The target was FAM136A from Trebouxiophyceae, possibly just one domain of it: MTSEQRAEGVKQAMKEFVDEVDRNYLRPLQKEAFLGSAQCCDTAATQEDLQSCCDRCQAPTTAAQNFVNQVLQDFSARLQRCTIRCQDQAQEILPPQPSQQQIAQAQSSLSSCFADCAEEYERQVPKLRQQTLQQLRQSRQSAGY

The starting binder was an antibody Fv with these chains: VH: DVQLKQSGPGLVQPSQSLSITCTVSGFSLSLNDIHWVRQSPGKGLEWLGVIDDIGFTDYNAAFISRLTISKDNSKSQVFFKMNSLQANDTGIYYCGRSGLFVIKLYWGQGTSVTVSS VL: DIQMTQTTSSLSASLGDRVTISCRASQDKKIYINWYQQKPDGTVKLLIYYKLFLESGVPSRFSGSGSGTDYSLTISNLEQEDIATYFCQQYNGGGYTFGGGTKLEIK

Backbone model:
């Protein structure tokens, strides 16, 4: 498989994970925040009370979104460090004035290294998913949602 | 093959907003980042911001107060909106694709924008 | 932020010449250098990525080099179609920064 086909595999796995988290956890929380905010409109005595009430309703959803975003950013950063290492390795094997054939060989080695990064990180997605969902469930139980 | 096609108005009045749509083909927005770059007579090429494959945005600090980048993966479209344009915002605005493993840009055709005073 | 400087804004050369376009980084940090060609009609295309690698479809007369803060694009055997402005561009994880460009004209 090409390095681009391997990259599509890891990205597709992460997209499916994000879609599951949205459908099963983040979207229901956001709905609860909207319903609570609607209730705030009926019960708040002042404009300041209304804003405070709505902020409290939104807080659990914001916390969950921030946690998921940090998981995704950490995963992307780790994968990027893997691909940066590939780029460094491809340049390190070249002499100061490489021939076109040597450059082409290094370019092929780079592509293979990228494919290995993608495969390694795709294999990590199931564990990342389990850990993220477990933490979201624990957070929701603690907050009463 | 990879293509980025840009649409949007070429003439903008001062203080108005600029909107450009970048429509892509040959790759998936859910797997690629889209950058925005402009070229102006006074400042040359400037990186404006990016929307990544999962939808996070990052902006040049000079533009963060008036720039919004968004996308619709199902339509293969990226949306660029910049508010409060002035004469020094005149230039050519480009969208550009970068991928997971390659931090290089493949550019759209550009949108020539004139802000007439 | 790392700034990229192309001190030569315009360059004239003859057909068949070997031309070198320079680009300097403001700091000696790990950066990834790309080179772009902008034709007079505004069309921009990638020539060289990661300092050395030739993009598919780009003639082999283009090559890149450099280390530390100093980077170069070399055009051997200059041709009429090479009339363009050439930009270096860096990325180090914090965004993209471009050189000011070098306009290449043929005598």
């Amino acid at each position: 498989m090409t390095s681009e086909q391997r990259a599509e595999g890891v990205k597709q796995a992460m997209k499916e994970f994000v879609d599951e988290v949205d459908r099963n956890y983040l979207r229901p929380l956001q709905k609860e925040a909207f319903l609570g905010s609607a209730q705030c409109c009926d019960t708040a005595a002042t404009q300041e009370d209304l804003q405070s009430c709505c902020d409290r309703c939104q807080a659990p959803t914001t916390a969950a979104q921030n946690f998921v975003n940090q998981v995704l950013q950490d995963f992307s950063a780790r994968l990027q460090r893997c691909t940066i290492r590939c780029q460094d390795q491809a340049q390190e094997i070249l002499p100061p004035q490489p021939s076109q054939q040597q450059i082409a060989q290094a370019q092929s080695s780079l592509s293979s290294c990228f494919a290995d990064c993608a495969e390694e990180y795709e294999r990590q997605v199931p564990k990342l998913r389990q850990q993220t969902l477990q933490q979201l469930r624990q957070s929701r139980q603690s907050a009463g949602y | 093959d990879v293509q980025l096609k840009q649409s949007g108005p070429g003439l903008v009045q001062p203080s108005q907003s600029l909107s450009i749509t970048c429509t892509v083909s040959g790759f998936s927005l859910s797997l690629n980042d889209i950058h925005w770059v402009r070229q102006s007579p006074g400042k040359g090429l400037e990186w404006l911001g990016v929307i990544d494959d999962i939808g996070f945005t990052d902006y040049n600090a000079a533009f963060i107060s008036r720039l919004t980048i968004s996308k619709d993966n199902s339509k293969s479209q990226v949306f660029f909106k910049m508010n409060s344009l002035q004469a020094n915002d005149t230039g050519i605005y480009y969208c550009g694709r970068s991928g997971l493993f390659v931090i290089k840009l493949y550019w759209g055709q550009g949108t020539s924008v004139t802000v007439s005073s | 932020d790392i700034q990229m400087t192309q001190t030569t804004s315009s360059l004239s050369a003859s057909l068949g010449d070997r031309v070198t376009i320079s680009c300097r980084a403001s700091q000696d940090k790990k950066i990834y250098i790309n080179w772009y060609q902008q034709k007079p009609d505004g069309t921009v295309k990638l020539l060289i990525y990661y300092k050395l690698f030739l993009e598919s479809g780009v003639p082999s007369r283009f090559s890149g080099s450099g280390s530390g803060t100093d980077y170069s694009l070399t055009i051997s055997n200059l041709e009429q179609e090479d009339i363009a402005t050439y930009f270096c561009q860096q990325y180090n994880g914090g965004g993209y920064t471009f050189g000011g460009g070098t306009k290449l004209e043929i005598k």

Numbering is sequential along each chain; H: and L: mark the antibody's heavy and light chains, and unprefixed residues are the target's. All structures and binding changes here were predicted by a model, and none was observed experimentally.

The site was helical. H:S30, H:L31 and H:D53 met K15 and K11, while H:I54 and H:F56 covered N69, L72 and Q73. In CDR-H3, H:L100 and H:F101 lay against A7, K11, L79, T83, F114 and A118. The light chain spanned I84, Q87, D88 and Q91, plus I103, A106, Q107 and L110.

## Variant 1

H:L31->N, L:Y32->N and L:Y50->W ranked far worse than the starting design. H:L31 had rested against K11, L:Y32 against I84 and Q87, and L:Y50 against Q87 and L110, with a backbone hydrogen bond to Q91. The variant could not be placed reliably, so the damage could not be traced to any one mutation.

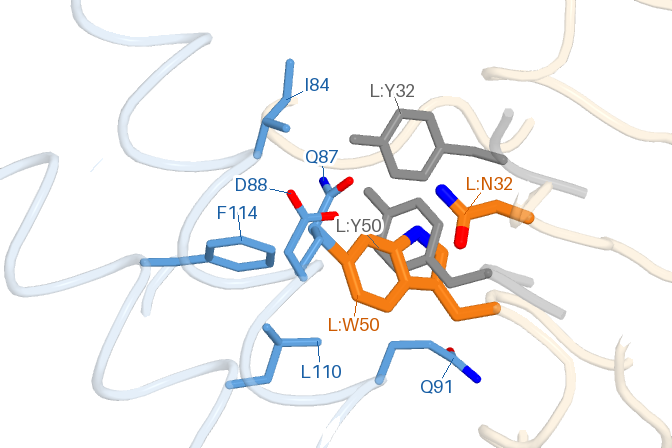
L:Y50->W and L:Y32->N near I84, Q87 and L110, with old side chains gray, new ones orange and target residues blue. These views use one predicted model apiece and draw its polar contacts as dashes; a bond that most other predictions lack is treated as absent in the text.

## Variant 2

H:L100->F left predicted affinity essentially unchanged. The ring touched A7, K11 and L79, just as leucine had. H:V102 gained F114 while H:F56 lost Q73, apparently an even trade, and the starting design remained the current lead.

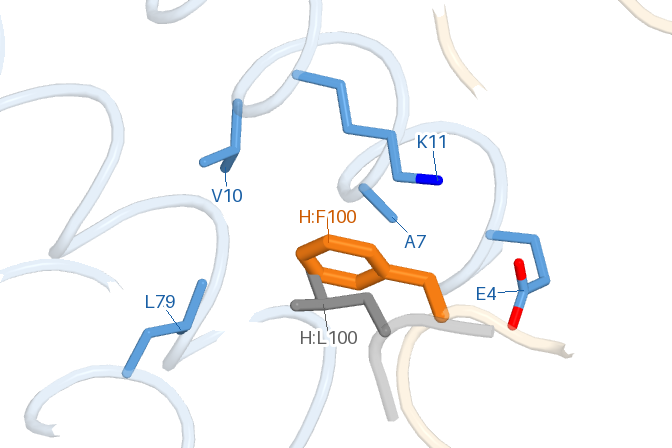
H:L100->F beside A7, K11 and L79.

## Variant 3

With H:D53->W, H:L100->F and L:Y32->R, computed binding went up, and all three were carried forward. H:W53 gave up aspartate's salt bridge to K11 but lay against both K11 and M14; an indole suits the greasy stems of lysine and methionine. H:F100 added V10, and H:V102 again reached F114. L:R32 only brushed I84, Q87 and D88. Since H:L100->F alone had been neutral, the gain probably needed at least one of the other mutations.

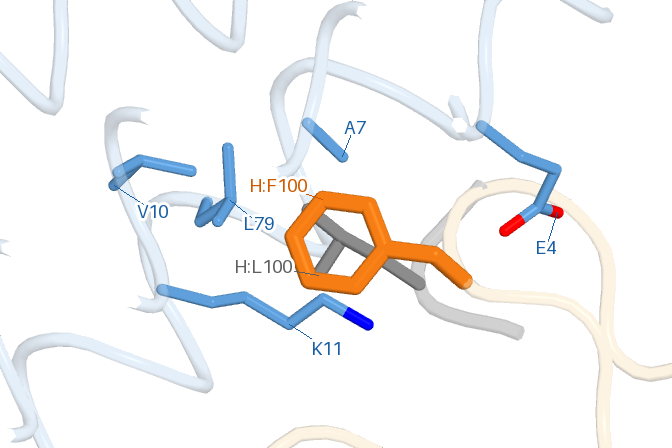
H:L100->F with A7, V10, K11 and L79.

## Variant 4

H:F101->G ranked better and became the current lead. The phenylalanine had covered S3, A7, T83, F114 and A118, whereas glycine made a backbone hydrogen bond to Q87. The patch did not stay empty, because H:F100 left K11 and took over T83, F114 and A118. One ring apparently sufficed there, and glycine may have given the loop the freedom to seat it.

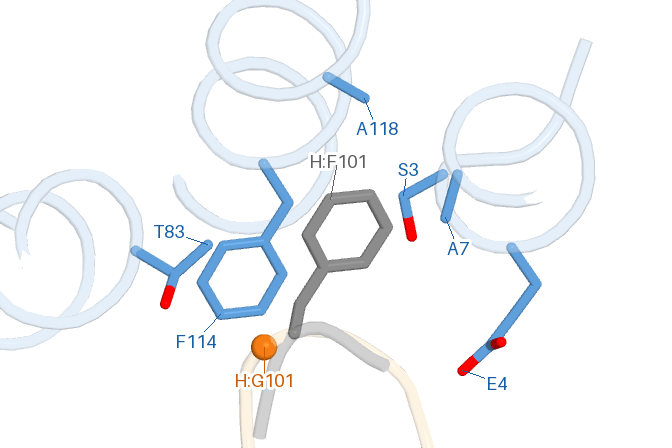
H:F101->G near A7, T83, F114 and A118.

## Variant 5

Predicted affinity decreased sharply with H:I54->W, H:G99->K and L:F53->N, which were dropped. H:I54 had touched L72, H:G99 had grazed E4, and L:F53 had covered I103, A106, Q107 and L110. No trustworthy complex emerged. Putting a small amide on that largely nonpolar patch was a plausible cause, but so was the added bulk in the heavy chain.

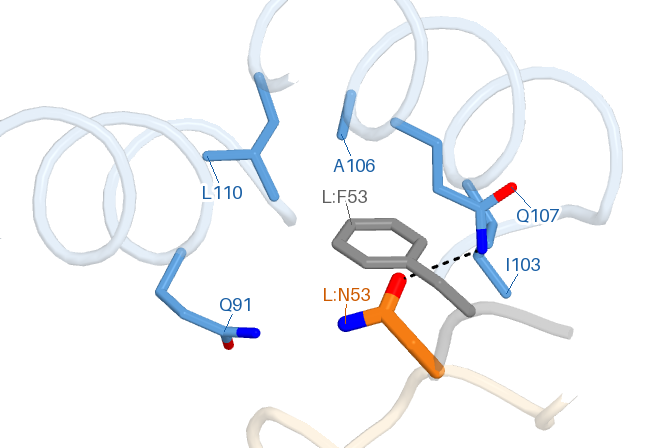
L:F53->N with I103, A106, Q107 and L110.

## Variant 6

H:S28->D, H:I54->L, L:K30->G and L:L52->P increased predicted affinity, giving a new lead. H:D28 came to the edge of K15, a suitable neighbor for an acid. H:L54 kept L72, L:P52 kept I103, and L:G30 gave up the lysine's salt bridge to D88. Hydrogen bonds appeared from H:S30 to K15, L:R32 to Q87 and L:K51 to Q91. The loops may have settled better, though no single mutation could be credited.

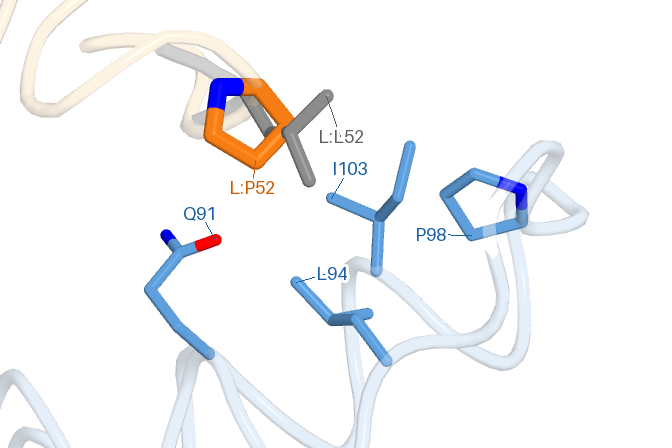
L:L52->P near Q91, L94 and I103.

## Variant 7

Computed binding went down with H:F56->L, so phenylalanine stayed. Leucine still reached N69, L72 and Q73, and L:Y50 even gained a hydrogen bond to D88. The contacts alone did not explain the loss; perhaps a flat ring covered this helix face more fully.

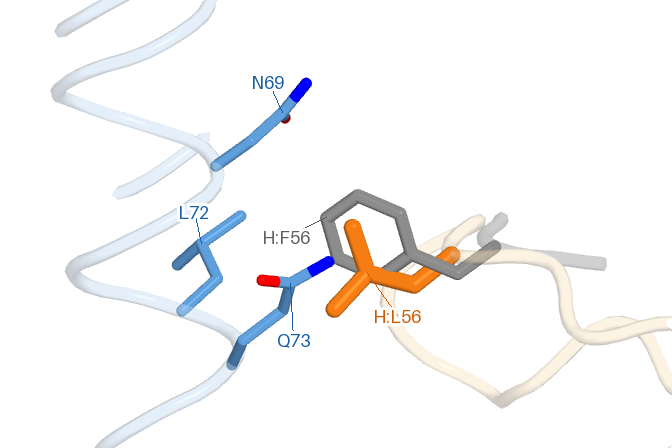
H:F56->L against N69, L72 and Q73.

## Variant 8

L:I31->L ranked level with the current lead and was not kept. Neither side chain engaged the target consistently, which fit the lack of effect from such a conservative swap.

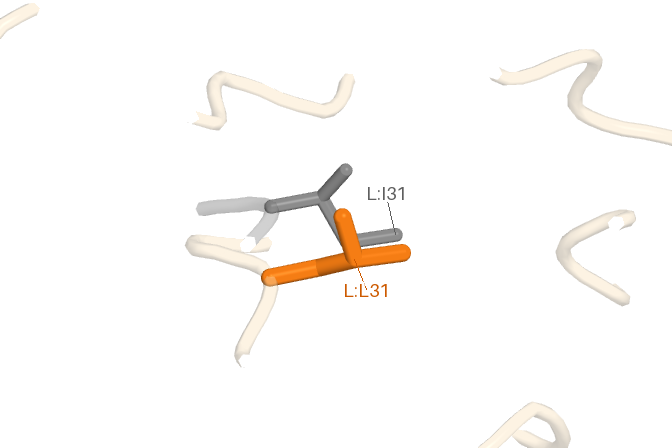
L:I31->L, with no target residue close enough to draw.

## Variant 9

L:K29->I made no real difference to computed binding, and the lead stood. Position L:29 was off the interface either way. Nearby, L:I31 gained Q91, L:R32 settled against Q87, and L:Y50 traded Q91 for L110. Against that, H:V102 lost Q87 and L:K51 lost its hydrogen bond to Q91, so the shuffle seemingly cancelled out.

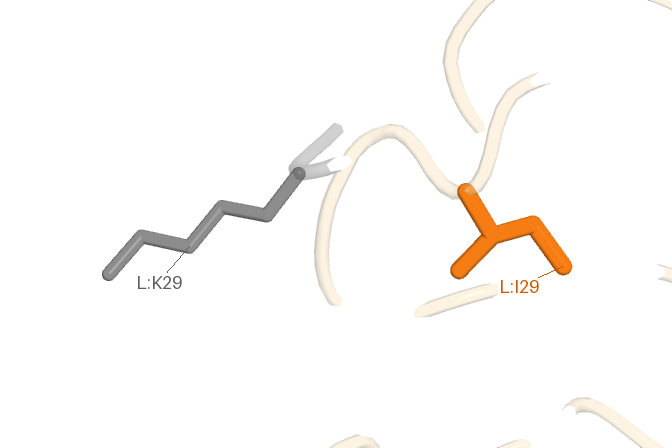
L:K29->I, with the old binder overlaid on the new pose and no target residue close enough to draw.

## Variant 10

H:L31->I, L:R32->K, L:Y50->F and L:F53->A together ranked far worse and were discarded. H:I31 lost the backbone hydrogen bond to K11. L:K32 kept arginine's salt bridge to D88 but not its hydrogen bond to Q87. L:F50 touched more of the surface, yet lacked the hydroxyl to bond with the Q87 backbone, and L:A53 retained only Q107.

The pose also shifted, bringing H:D28 into a salt bridge with K11 but close to the like-charged E8, and breaking the bonds from H:S30 to K15 and H:F100 to E4. Lost hydrogen bonds and the uncovered I103/L110 patch could both have contributed.

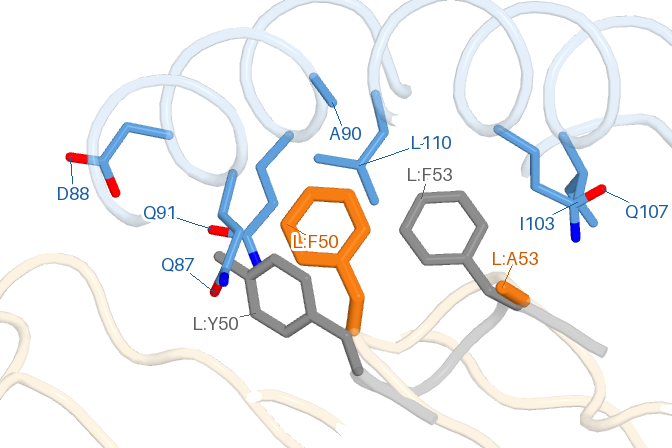
L:Y50->F and L:F53->A near Q87, Q91, I103, Q107 and L110.

## Variant 11

H:L31->Q, H:F100->Y, L:Y50->N and L:F53->G caused a large decrease in predicted affinity, leaving the lead in place. The old residues had held E8 and K11, the patch around F114, Q87 and Q91, and the I103/L110 patch, respectively. The Fv adopted a different pose in which none of the replacements made lasting contact. Making so many anchors smaller or more polar at once probably undid the binding mode.

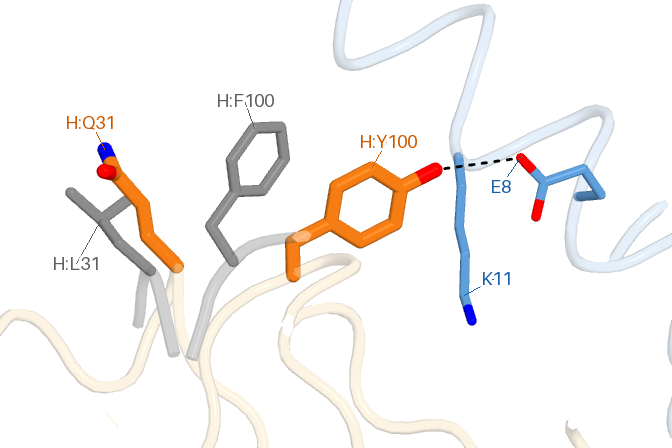
H:F100->Y and H:L31->Q with E8 and K11, the old binder overlaid on the new pose.

## Variant 12

H:L54->Y, H:G101->S and L:Y49->F ranked worse and were not adopted. H:Y54 reached only L72, as leucine had. H:S101 touched F114 but lost the backbone hydrogen bond to Q87, and L:F49, with no hydroxyl, still met Q107 but no longer bonded to it. H:V102 also left Q87. A new salt bridge from H:R97 to E4 apparently did not make up for these losses.

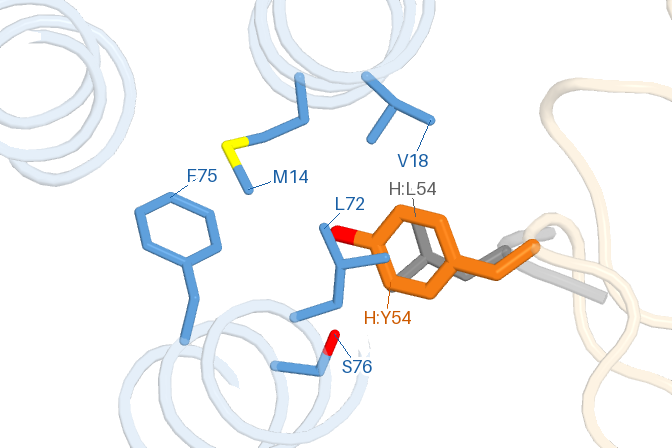
H:L54->Y among M14, V18, L72 and F75.

## Variant 13

Computed binding went down steeply with H:F56->L, H:F100->A, H:V102->L and L:L54->F, and none was kept. H:A100 held only F114, abandoning A7, L79, T83, A118 and the backbone bond to E4. H:L102 moved from Q87 and F114 to Q80. H:L56 kept its partners, while L:F54 kept its backbone bond to Q107 and added I103. L:R32 and L:K51 lost their hydrogen bonds to Q87 and Q91. H:F56->L had already hurt alone, and emptying the central patch likely deepened the loss.

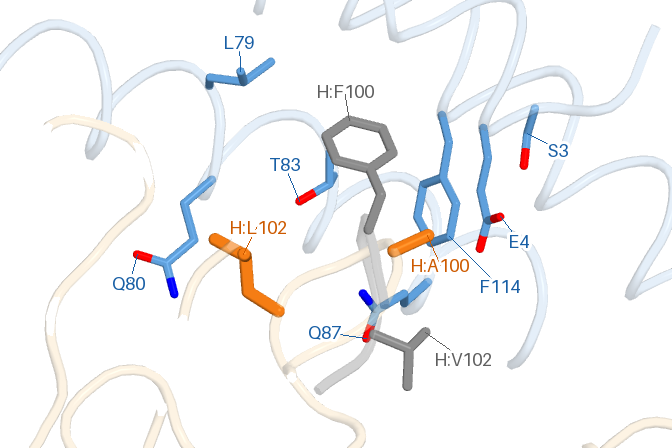
H:F100->A and H:V102->L near L79, Q80, T83, Q87 and F114.

## Variant 14

H:F56->G ranked far worse, and the lead was unchanged. With no side chain, the position let go of N69, L72 and Q73, and H:L31 also lost E8. The order of phenylalanine, then leucine, then glycine suggested that this spot rewarded broad side-chain coverage.

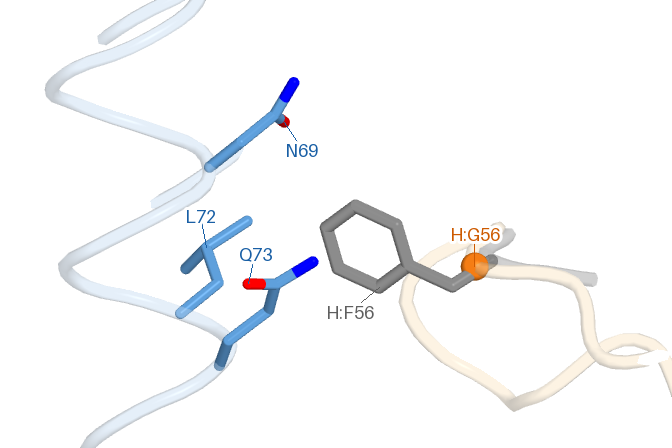
H:F56->G opposite N69, L72 and Q73.

## Variant 15

Predicted affinity increased with H:N32->Y, H:G99->S, L:K29->I and L:I31->L, and the set became the current lead. H:N32 had made no stable contact, but tyrosine lay along E4 and E8 and hydrogen-bonded to E8, pairing a ring for their stems with a donor for a carboxylate. H:S99 only grazed E4, like glycine. L:I29 stayed clear of the target, L:L31 touched Q91, and the surrounding contacts shuffled as in variant 9. Both light-chain mutations had been neutral singly, making H:Y32 the likeliest contributor, though it was never tested alone.

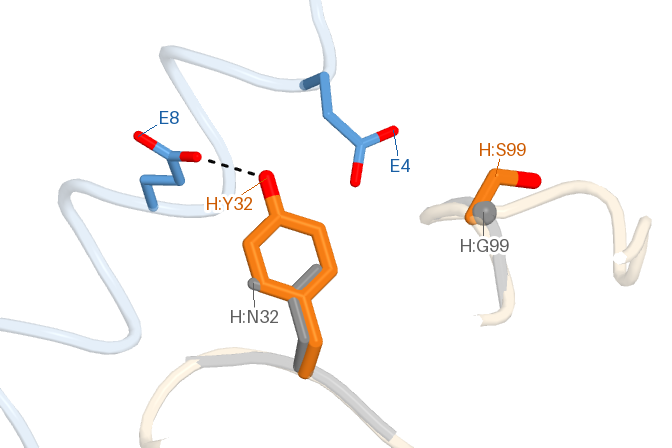
H:N32->Y and H:G99->S beside E4 and E8.

## Variant 16

H:W53->S, H:F100->Y, H:G101->Y and H:V102->W decreased predicted affinity and were left behind. H:S53 lost M14 and only skimmed K11. H:Y101 took over T83, F114 and A118, leaving H:Y100 on A7 and K11, much like the arrangement before variant 4. H:W102 added L110, S111 and a hydrogen bond to S3, but the pose shifted: H:L31 lost its backbone bond to K11, H:Y32 lost E4 and H:F56 lost Q73. A crowded CDR-H3, the missing H:W53 ring, or both may have been responsible.

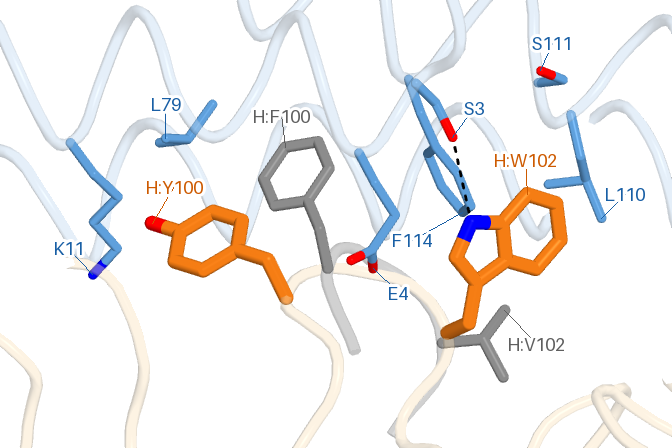
H:F100->Y and H:V102->W near S3, K11, L110, S111 and F114.

## Variant 17

With H:D28->T, H:S30->H, L:R32->G and L:F53->V, computed binding went down, so the current lead held. H:T28 lost the faint contact with Q12 and K15, and H:H30 touched K15 without serine's hydrogen bond. L:G32 forfeited both Q87 and the D88 salt bridge, while L:V53 reached only Q107. L:Y50 gained F114 but lost its bond to the Q87 backbone. Any of these losses could have mattered.

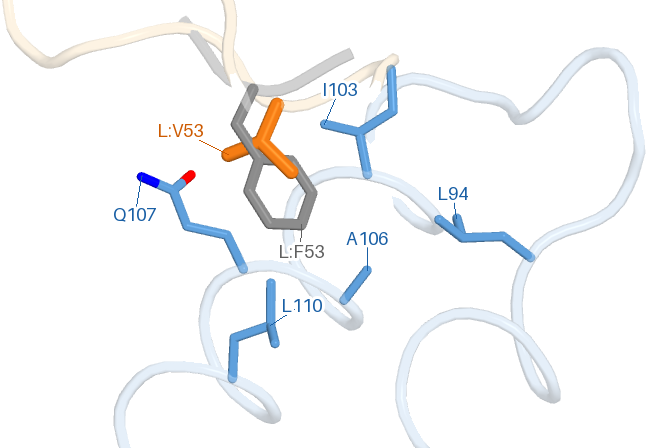
L:F53->V near I103, A106, Q107 and L110.

## What the predictions favored

Variant 15 was the best overall, carrying the mutations from variants 3, 4 and 6 along with its own. It ranked far better than the start and had a confidently predicted interface.

Its sequences were: VH: DVQLKQSGPGLVQPSQSLSITCTVSGFDLSLYDIHWVRQSPGKGLEWLGVIDWLGFTDYNAAFISRLTISKDNSKSQVFFKMNSLQANDTGIYYCGRSSFGVIKLYWGQGTSVTVSS VL: DIQMTQTTSSLSASLGDRVTISCRASQDIGLRINWYQQKPDGTVKLLIYYKPFLESGVPSRFSGSGSGTDYSLTISNLEQEDIATYFCQQYNGGGYTFGGGTKLEIK

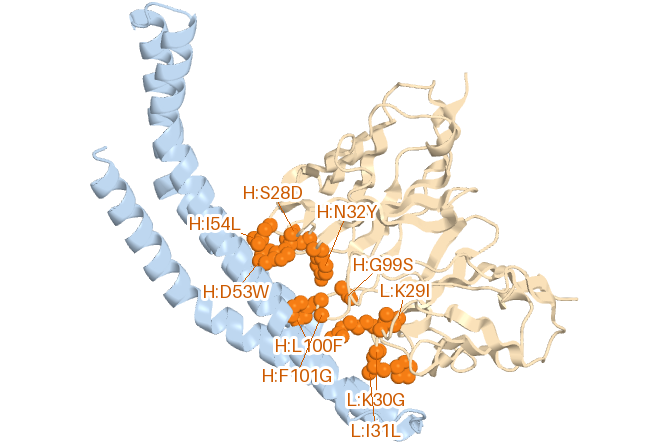
The final complex, with the target pale blue, the binder pale orange and side chains that differ from the start as orange spheres.

The predictions favored aromatic rings on separate patches of these helices: H:F100 on A7, L79, T83, F114 and A118, next to a glycine at H:101; H:F56 on N69, L72 and Q73; and L:F53 on I103, A106, Q107 and L110. Along the N-terminal helix, they favored side chains able to cover long residues, with H:W53 on K11 and M14, H:L31 on E8 and K11, and H:Y32 on E4 and E8.

Polar target residues were matched by hydrogen-bonding partners: H:S30 for K15, L:R32 for Q87 and D88, and the hydroxyls of L:Y49 and L:Y50 for Q107 and the Q87 backbone.

The changes to avoid, by these predictions, were shrinking the aromatic anchors, stripping those polar groups and crowding CDR-H3 with rings. The evidence was firmest for H:F56 and H:G101, whose effects were isolated by single mutations; most other preferences were inferred from combined changes.